Designing a minibinder against a bacterial SnoaL-like domain-containing protein

The surface this binder covers is mostly one target helix, rich in small and nonpolar side chains, together with the edge of a second helix and nearby loops. The binder has 63 residues and meets this surface mainly through its first helix, its N-terminal loop and the end of its third helix. All structures and binding effects here are computed estimates, not measurements.

Target sequence: MTQEIVMDANAYDLSQKTAEIMRRYNDVFQRHDPSALAELVAEDCVIENTVPAPDGARHAGKEACVGLWTAIATQAGTRFDIEETFVAGDRATIRWRYFMTDGNSLRGVNLMRVADGRIVEAMGYVKG

Starting binder: SFDLSKLMKNKESAKKVMKAMLEFLEPDYAEELKRIYDKLESGEISLEEAKEEFSDFEDRLMQ

This is the structural model for those sequences.
């Protein structure tokens, strides 16, 4: 008789929950609609933004994180292409291309972590 | 539609929201928001007045 491994089932369930949070997070930027952010972002969330060099601006707390992501999501004439979302447990990587209003683009990756059904970390890096 | 002003429960939270937005906004939008931020910071306008000005700004940001 084959037995299931409880650890495998738990890891799968956590990855599924993380993936749904990432899908909703990505939709914020794909649809220019930040309305889900207040629900998705933890009170103690921290962002390290992609700029300025060398470390990126740090934003701590729900208000700052939602403010920053709203500004990013809502600027007219910009666009994100999501190239890949990879999920493992409570962590994800999101590869993206961002098109600016002047027609230029840049590519980056976010290192994401969730806890208790909410985003707690987002560390952003861009190709230099 | 969203209403980001709902996170602006007091002067401190309103400033946190606006300061974070200022880190990313393109220059013309950043200039508009900074005027609201500075008026709230200095006490020239109340929290409720700042939320009203922010709501108008938010409409322009979303087109």
């Amino acid at each position: 008789m084959t037995q299931e491994i409880v650890m495998d089932a738990n890891a799968y369930d956590l990855s599924q929950k993380t993936a749904e949070i990432m899908r909703r997070y990505n939709d914020v930027f794909q649809r220019h609609d930040p309305s889900a952010l207040a629900e998705l972002v933890a009170e103690d969330c921290v962002i390290e933004n992609t700029v300025p060099a060398p470390d990126g601006a740090r934003h701590a707390g729900k208000e700052a994180c939602v403010g920053l992501w709203t500004a990013i999501a809502t600027q007219a004439g910009t666009r994100f292409d999501i190239e890949e979302t990879f999920v493992a447990g409570d962590r994800a990587t999101i590869r993206w291309r961002y098109f600016m209003t002047d027609g230029n683009s840049l590519r980056g990756v976010n290192l994401m972590r969730v806890a208790d059904g909410r985003i707690v970390e987002a560390m952003g890096y861009v190709k230099g | 539609s969203f209403d980001l002003s709902k996170l602006m429960k007091n002067k401190e939270s309103a400033k946190k929201v606006m300061k974070a937005m200022l880190e990313f906004l393109e220059p013309d939008y950043a200039e508009e928001l900074k005027r609201i931020y500075d008026k709230l910071e200095s006490g020239e306008i109340s929290l409720e007045e700042a939320k009203e000005e922010f709501s108008d700004f938010e409409d322009r940001l979303m087109q």

Each candidate makes substitutions in the binder and is compared with the best design so far, initially the starting one.

Q: V17, in the binder's first helix, rests against target E63. After V17N, how well does the binder bind?

A: Probably less well, and no reliable bound arrangement emerges. Asparagine is polar and favors helices poorly, so it may be a weak replacement for valine's nonpolar contact.

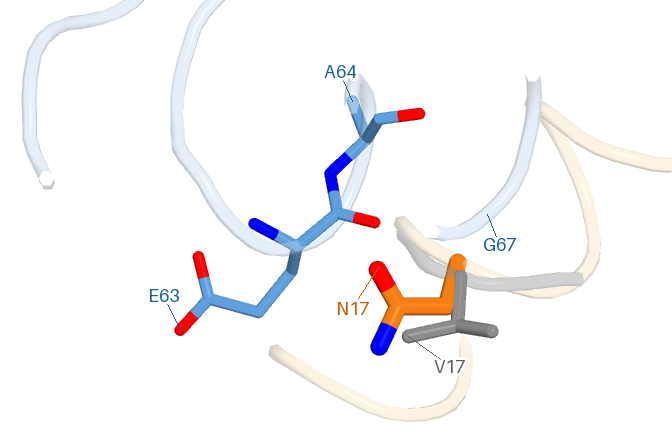
V17N laid onto the earlier pose near target E63, A64 and G67, with the old side chain gray, the new orange and the target blue. Only one of the repeated predictions is pictured each time, with dashes for its possible hydrogen bonds; the text goes by what most predictions agree on, which may be fewer bonds.

Q: Binder A20, a turn further on, lies against target A64 and L68. What does A20I do to complex formation?

A: It is predicted to be disfavored, with the binder's placement uncertain. Alanine lets helices approach closely, and branched isoleucine probably needs too much room.

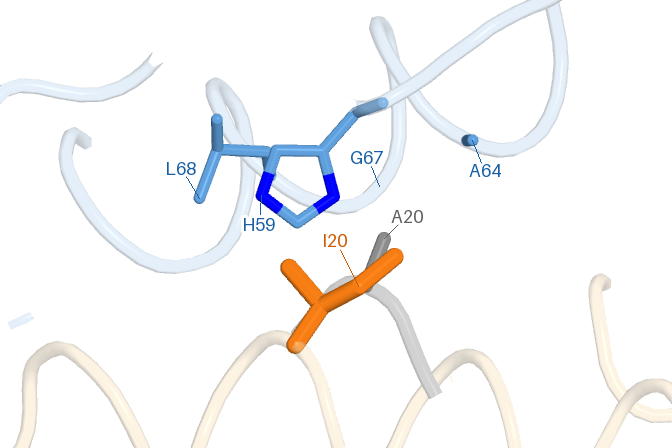
A20I beside target A64, G67 and L68.

Q: In the same helix, E23 grazes target A57 and H59, while F24 contacts target A71, I72, Q75 and Y98. Does E23D+F24R help or harm?

A: It is predicted to harm, leaving no dependable pose. Arginine's positive charge may suit this site poorly, but the shorter aspartate could also be responsible.

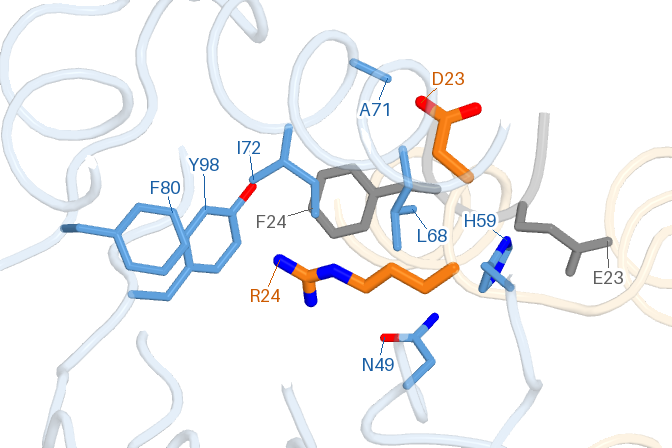
E23D+F24R near target H59, A71, I72 and Y98.

Q: M21 in the first helix covers target G67 and A71, and the binder's terminal Q63 has no lasting contact. How well does M21L+Q63L bind?

A: Probably less well, with no clear docking position. Flexible methionine may fit this flat patch better than branched leucine, though the two changes are not separated.

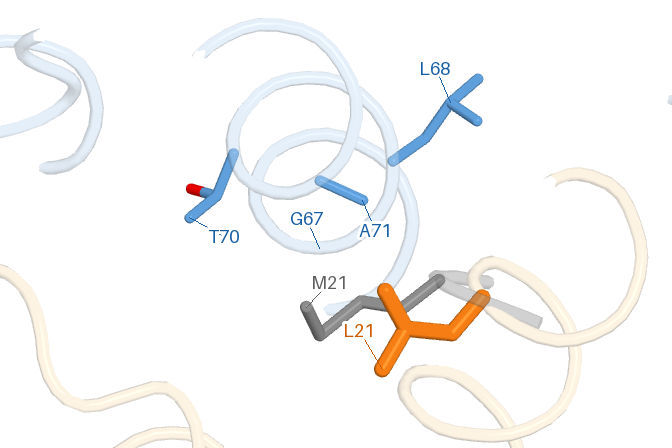
M21L beside target G67, T70 and A71.

Q: L7, in the N-terminal loop, touches target V66, and F24 still lies by target A71 and I72. How does L7G+F24Q affect complex formation?

A: It is predicted to suffer, and the pose becomes unreliable. Glycine removes a nonpolar contact and loosens the loop, while glutamine gives up the ring; either could matter.

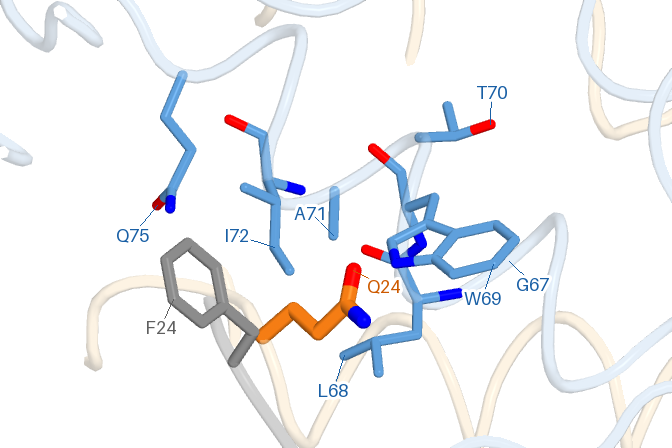
F24Q laid onto the earlier pose near target A71, I72 and Q75.

Q: M21 sits over target G67 and A71, while Y29 in the second helix makes no stable contact. Does M21I+Y29N help or harm?

A: Harm is expected, and no convincing complex forms in the prediction. Branching at 21 is again a suspect, although losing the tyrosine might disturb the binder's own fold.

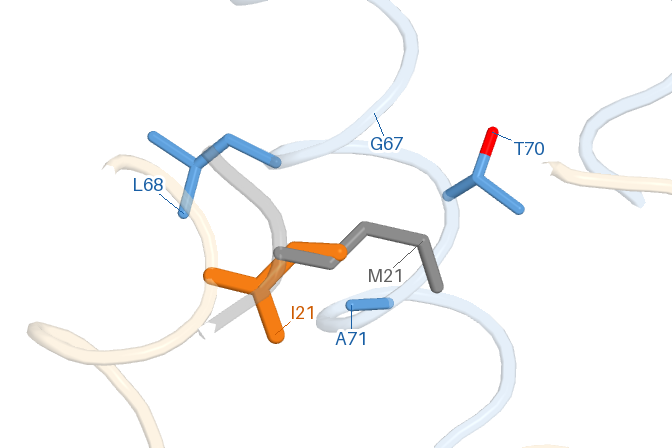
M21I beside target G67, T70 and A71.

Q: F24 sets its ring against target A71, I72, Q75 and Y98. After F24E, how well does the binder bind?

A: Probably far better, and F24E is carried forward. The pose shifts: E24 hydrogen-bonds to target N49, contacts target L68 and I72, and makes a backbone-mediated hydrogen bond with target Q75. Binder M62 also gains target P34. Glutamate plausibly suits a site with nonpolar walls and a polar partner at the end.

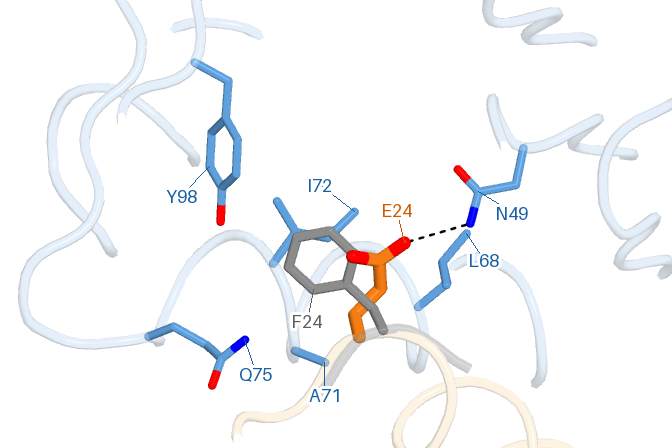
F24E among target N49, L68, I72 and Q75.

Q: In the new best design, loop residue L4 touches target V66 and T70. What does L4F do to complex formation?

A: It is predicted to be disfavored. F4 keeps only T70, while binder F2 picks up target A38 and V66. The larger ring may rearrange the loop unhelpfully.

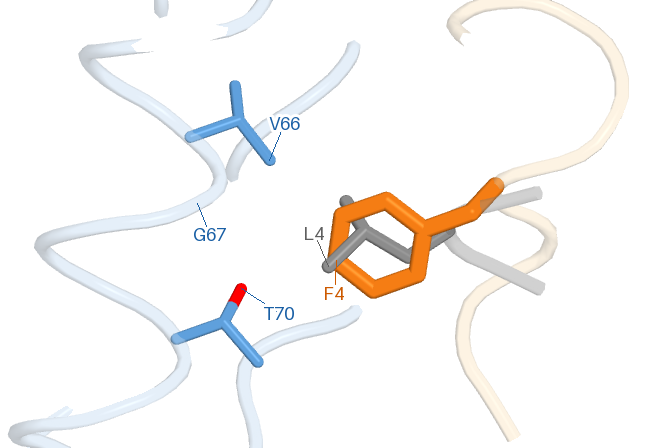
L4F near target V66, G67 and T70.

Q: A20 still nestles against target A64 and L68. Does A20L help or harm?

A: It is predicted to harm greatly, with no trustworthy pose. Leucine favors helices, so this result, like isoleucine's, points to a lack of space.

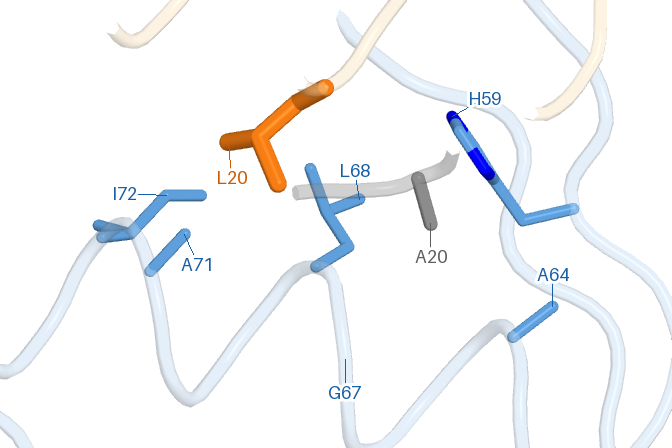
A20L beside target A64, G67 and L68.

Q: Neither loop residue K6 nor Y29 in the second helix keeps hold of the target. How well does K6L+Y29H bind?

A: Probably far less well, and the binder's position is unresolved. Interface contacts do not explain this; an effect on the binder's own structure is possible.

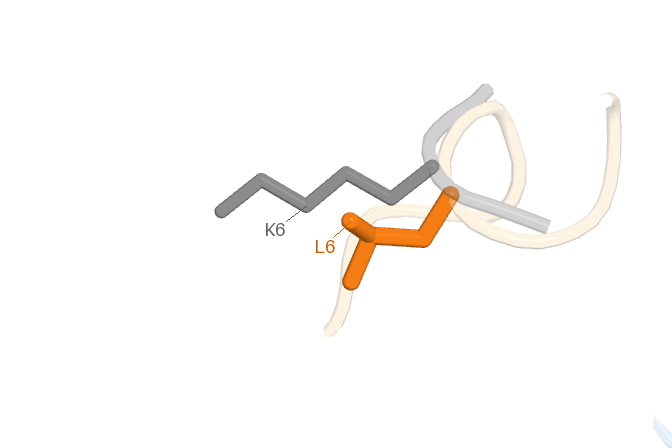
K6L laid onto the earlier pose, with no target residue close enough to draw.

Q: L7 now leans on target E63 and V66, and A20 on target A64 and L68. How does L7Q+A20R affect complex formation?

A: It is predicted to be strongly disfavored, without a settled pose. Arginine probably crowds position 20, though making position 7 polar may cost something too.

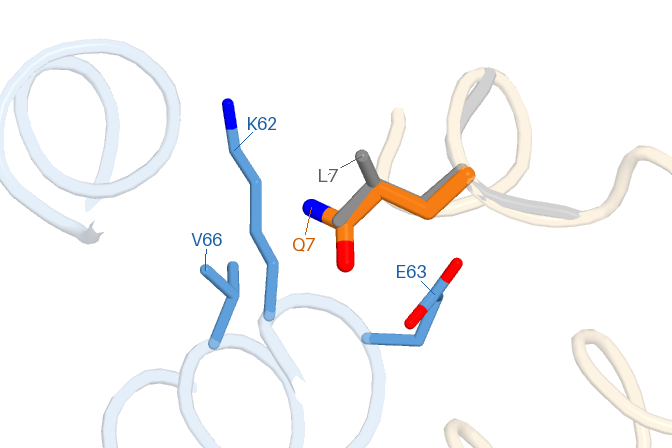
L7Q laid onto the earlier pose near target K62, E63 and V66.

Q: Loop residue F2 touches target P34 and S35, and E24 bonds to target N49 and Q75. Does F2W+E24Q help or harm?

A: Considerable harm is expected. W2 has no lasting contact, and Q24 leaves the glutamate's partners for target D102. Losing the charge may unseat the binder, but tryptophan's bulk could contribute.

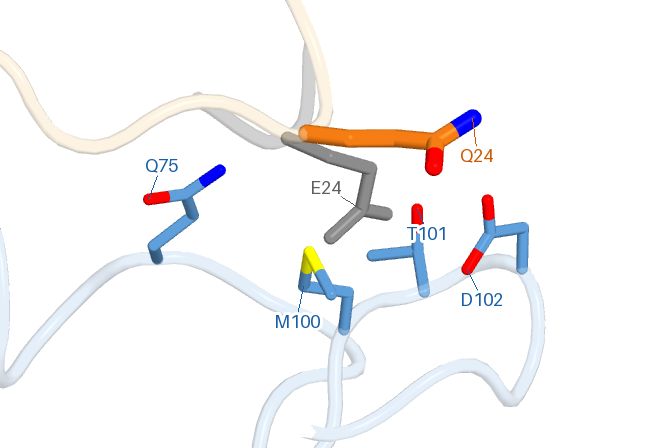
E24Q near target Q75, T101 and D102, with the old binder laid onto the new pose.

Q: E24 lies along target L68 and I72 and bonds to target N49 and Q75. After E24N, how well does the binder bind?

A: Probably far less well. N24 keeps all those partners, so the contacts alone give no explanation. Glutamate's charge, length or greater helix preference may be what counts.

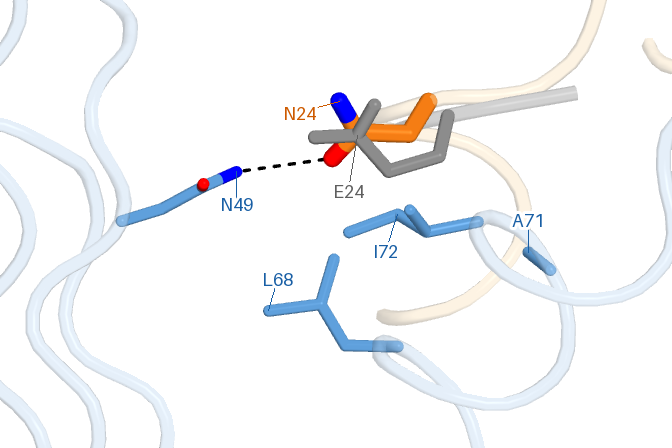
E24N among target N49, L68, A71 and I72.

Q: F2 rests on target P34 and S35, while E58 in the third helix has no regular partner. What does F2Y+E58M do to complex formation?

A: It is predicted to be favored, and both substitutions are kept. Y2 retains its contacts and adds packing and a hydrogen bond with target T70, which M58 just brushes. Either the new hydroxyl or the less polar side chain at 58 could be responsible.

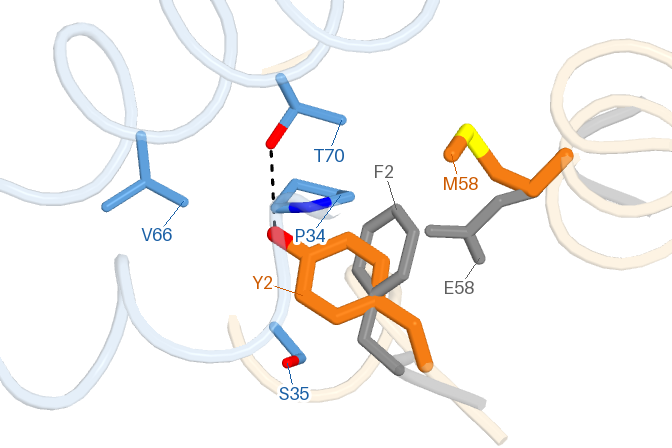
F2Y+E58M near target P34, S35, V66 and T70.

Q: L4 contacts target V66 and T70, and its loop neighbor S5 has no steady partner. Does L4H+S5T help or harm?

A: It is predicted to help, and both join the best design so far. H4 only grazes target P34, T5 stays unengaged, and Y2 loses target P34 and T70, hydrogen bond included. However, binder L7 gains target K62, binder K16 gains target E63, and binder A20 gains target G67. The altered loop may let the first helix sit closer.

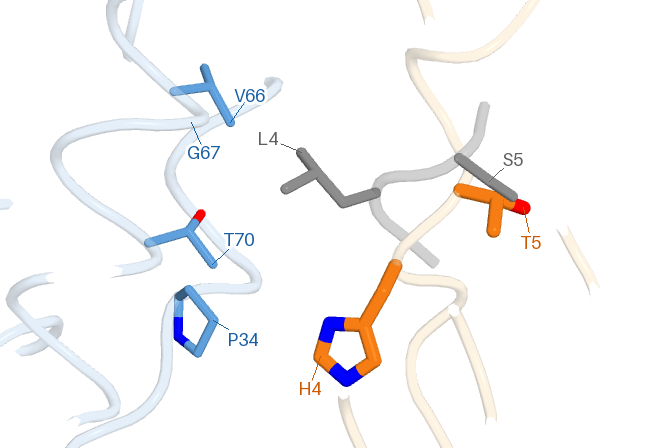
L4H+S5T near target P34, V66 and T70.

Q: K16, in the first helix, now lies against target E63. How well does K16Q bind?

A: Probably far less well. Q16 scarcely reaches target E63 and A64, binder L7 loses target E63, and binder E24 loses target A71. Y2 regains target P34, and H4 gains target V66 and a hydrogen bond to target T70, without making up the difference. Lysine's positive charge likely complements the target's glutamate.

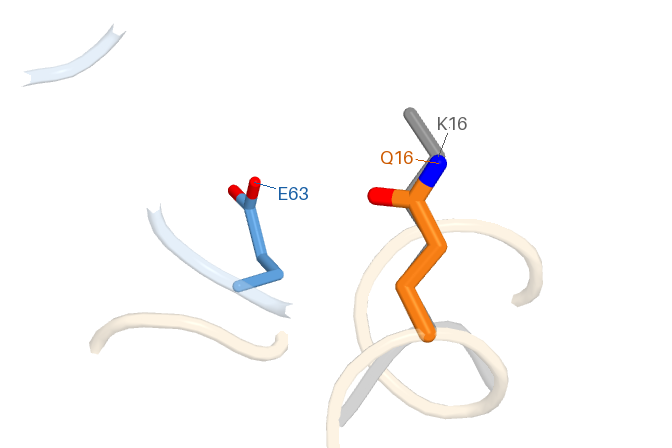
K16Q beside target E63.

Q: E23 skims target H59, and M62 in the third helix contacts target P34 and T74. How does E23I+M62A affect complex formation?

A: It is predicted to be strongly disfavored. I23 packs against target H59 and L68, and Y2 regains target P34, but A62 loses its hold. Binder S13 also leaves target E63, and binder E24 leaves target A71. Alanine is probably too short to replace methionine, though isoleucine may also displace the first helix.

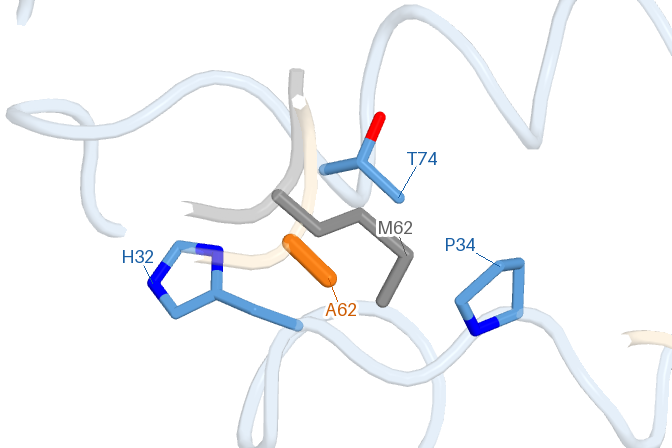
M62A near target H32, P34 and T74.

The best design overall carries F2Y+L4H+S5T+F24E+E58M. It is predicted to bind far better than the starting binder, with a confidently modelled interface.

Final binder: SYDHTKLMKNKESAKKVMKAMLEELEPDYAEELKRIYDKLESGEISLEEAKEEFSDFMDRLMQ

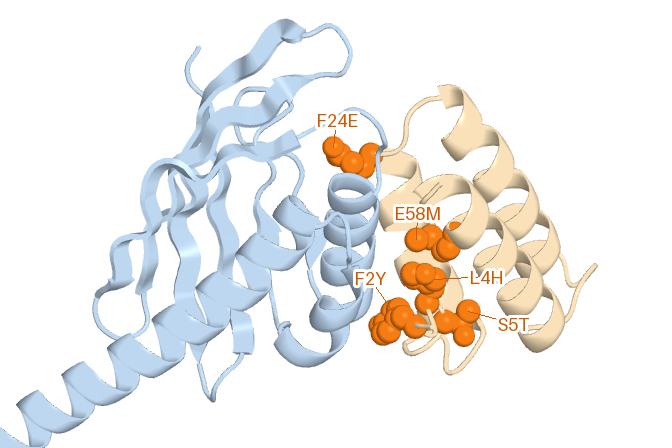
The final complex, with the target pale blue, the binder pale orange and the side chains that differ from the start as orange spheres.

The predictions favor a first helix seated closely along the target's helix. Glutamate at binder position 24 has the clearest support, reaching target N49 past L68, A71 and I72. Alanine at 20 fits against target A64, G67 and L68, while lysine at 16 and valine at 17 meet target E63. With less certainty, since they were only changed alongside other positions, the predictions favor methionine at 21 over target G67 and A71, leucine at 7 by target V66, and methionine at 62 by target P34 and T74. Binder L25, M58 and L61 add nonpolar contact with target A71, T70 and T74 respectively, and F2Y+E58M and L4H+S5T are supported only as pairs.

The predictions argue against larger side chains at 20, neutral amides at 16, 17 or 24, and phenylalanine at 4. Even positions without target contacts, such as 6 and 29, are not safely assumed to be free to change.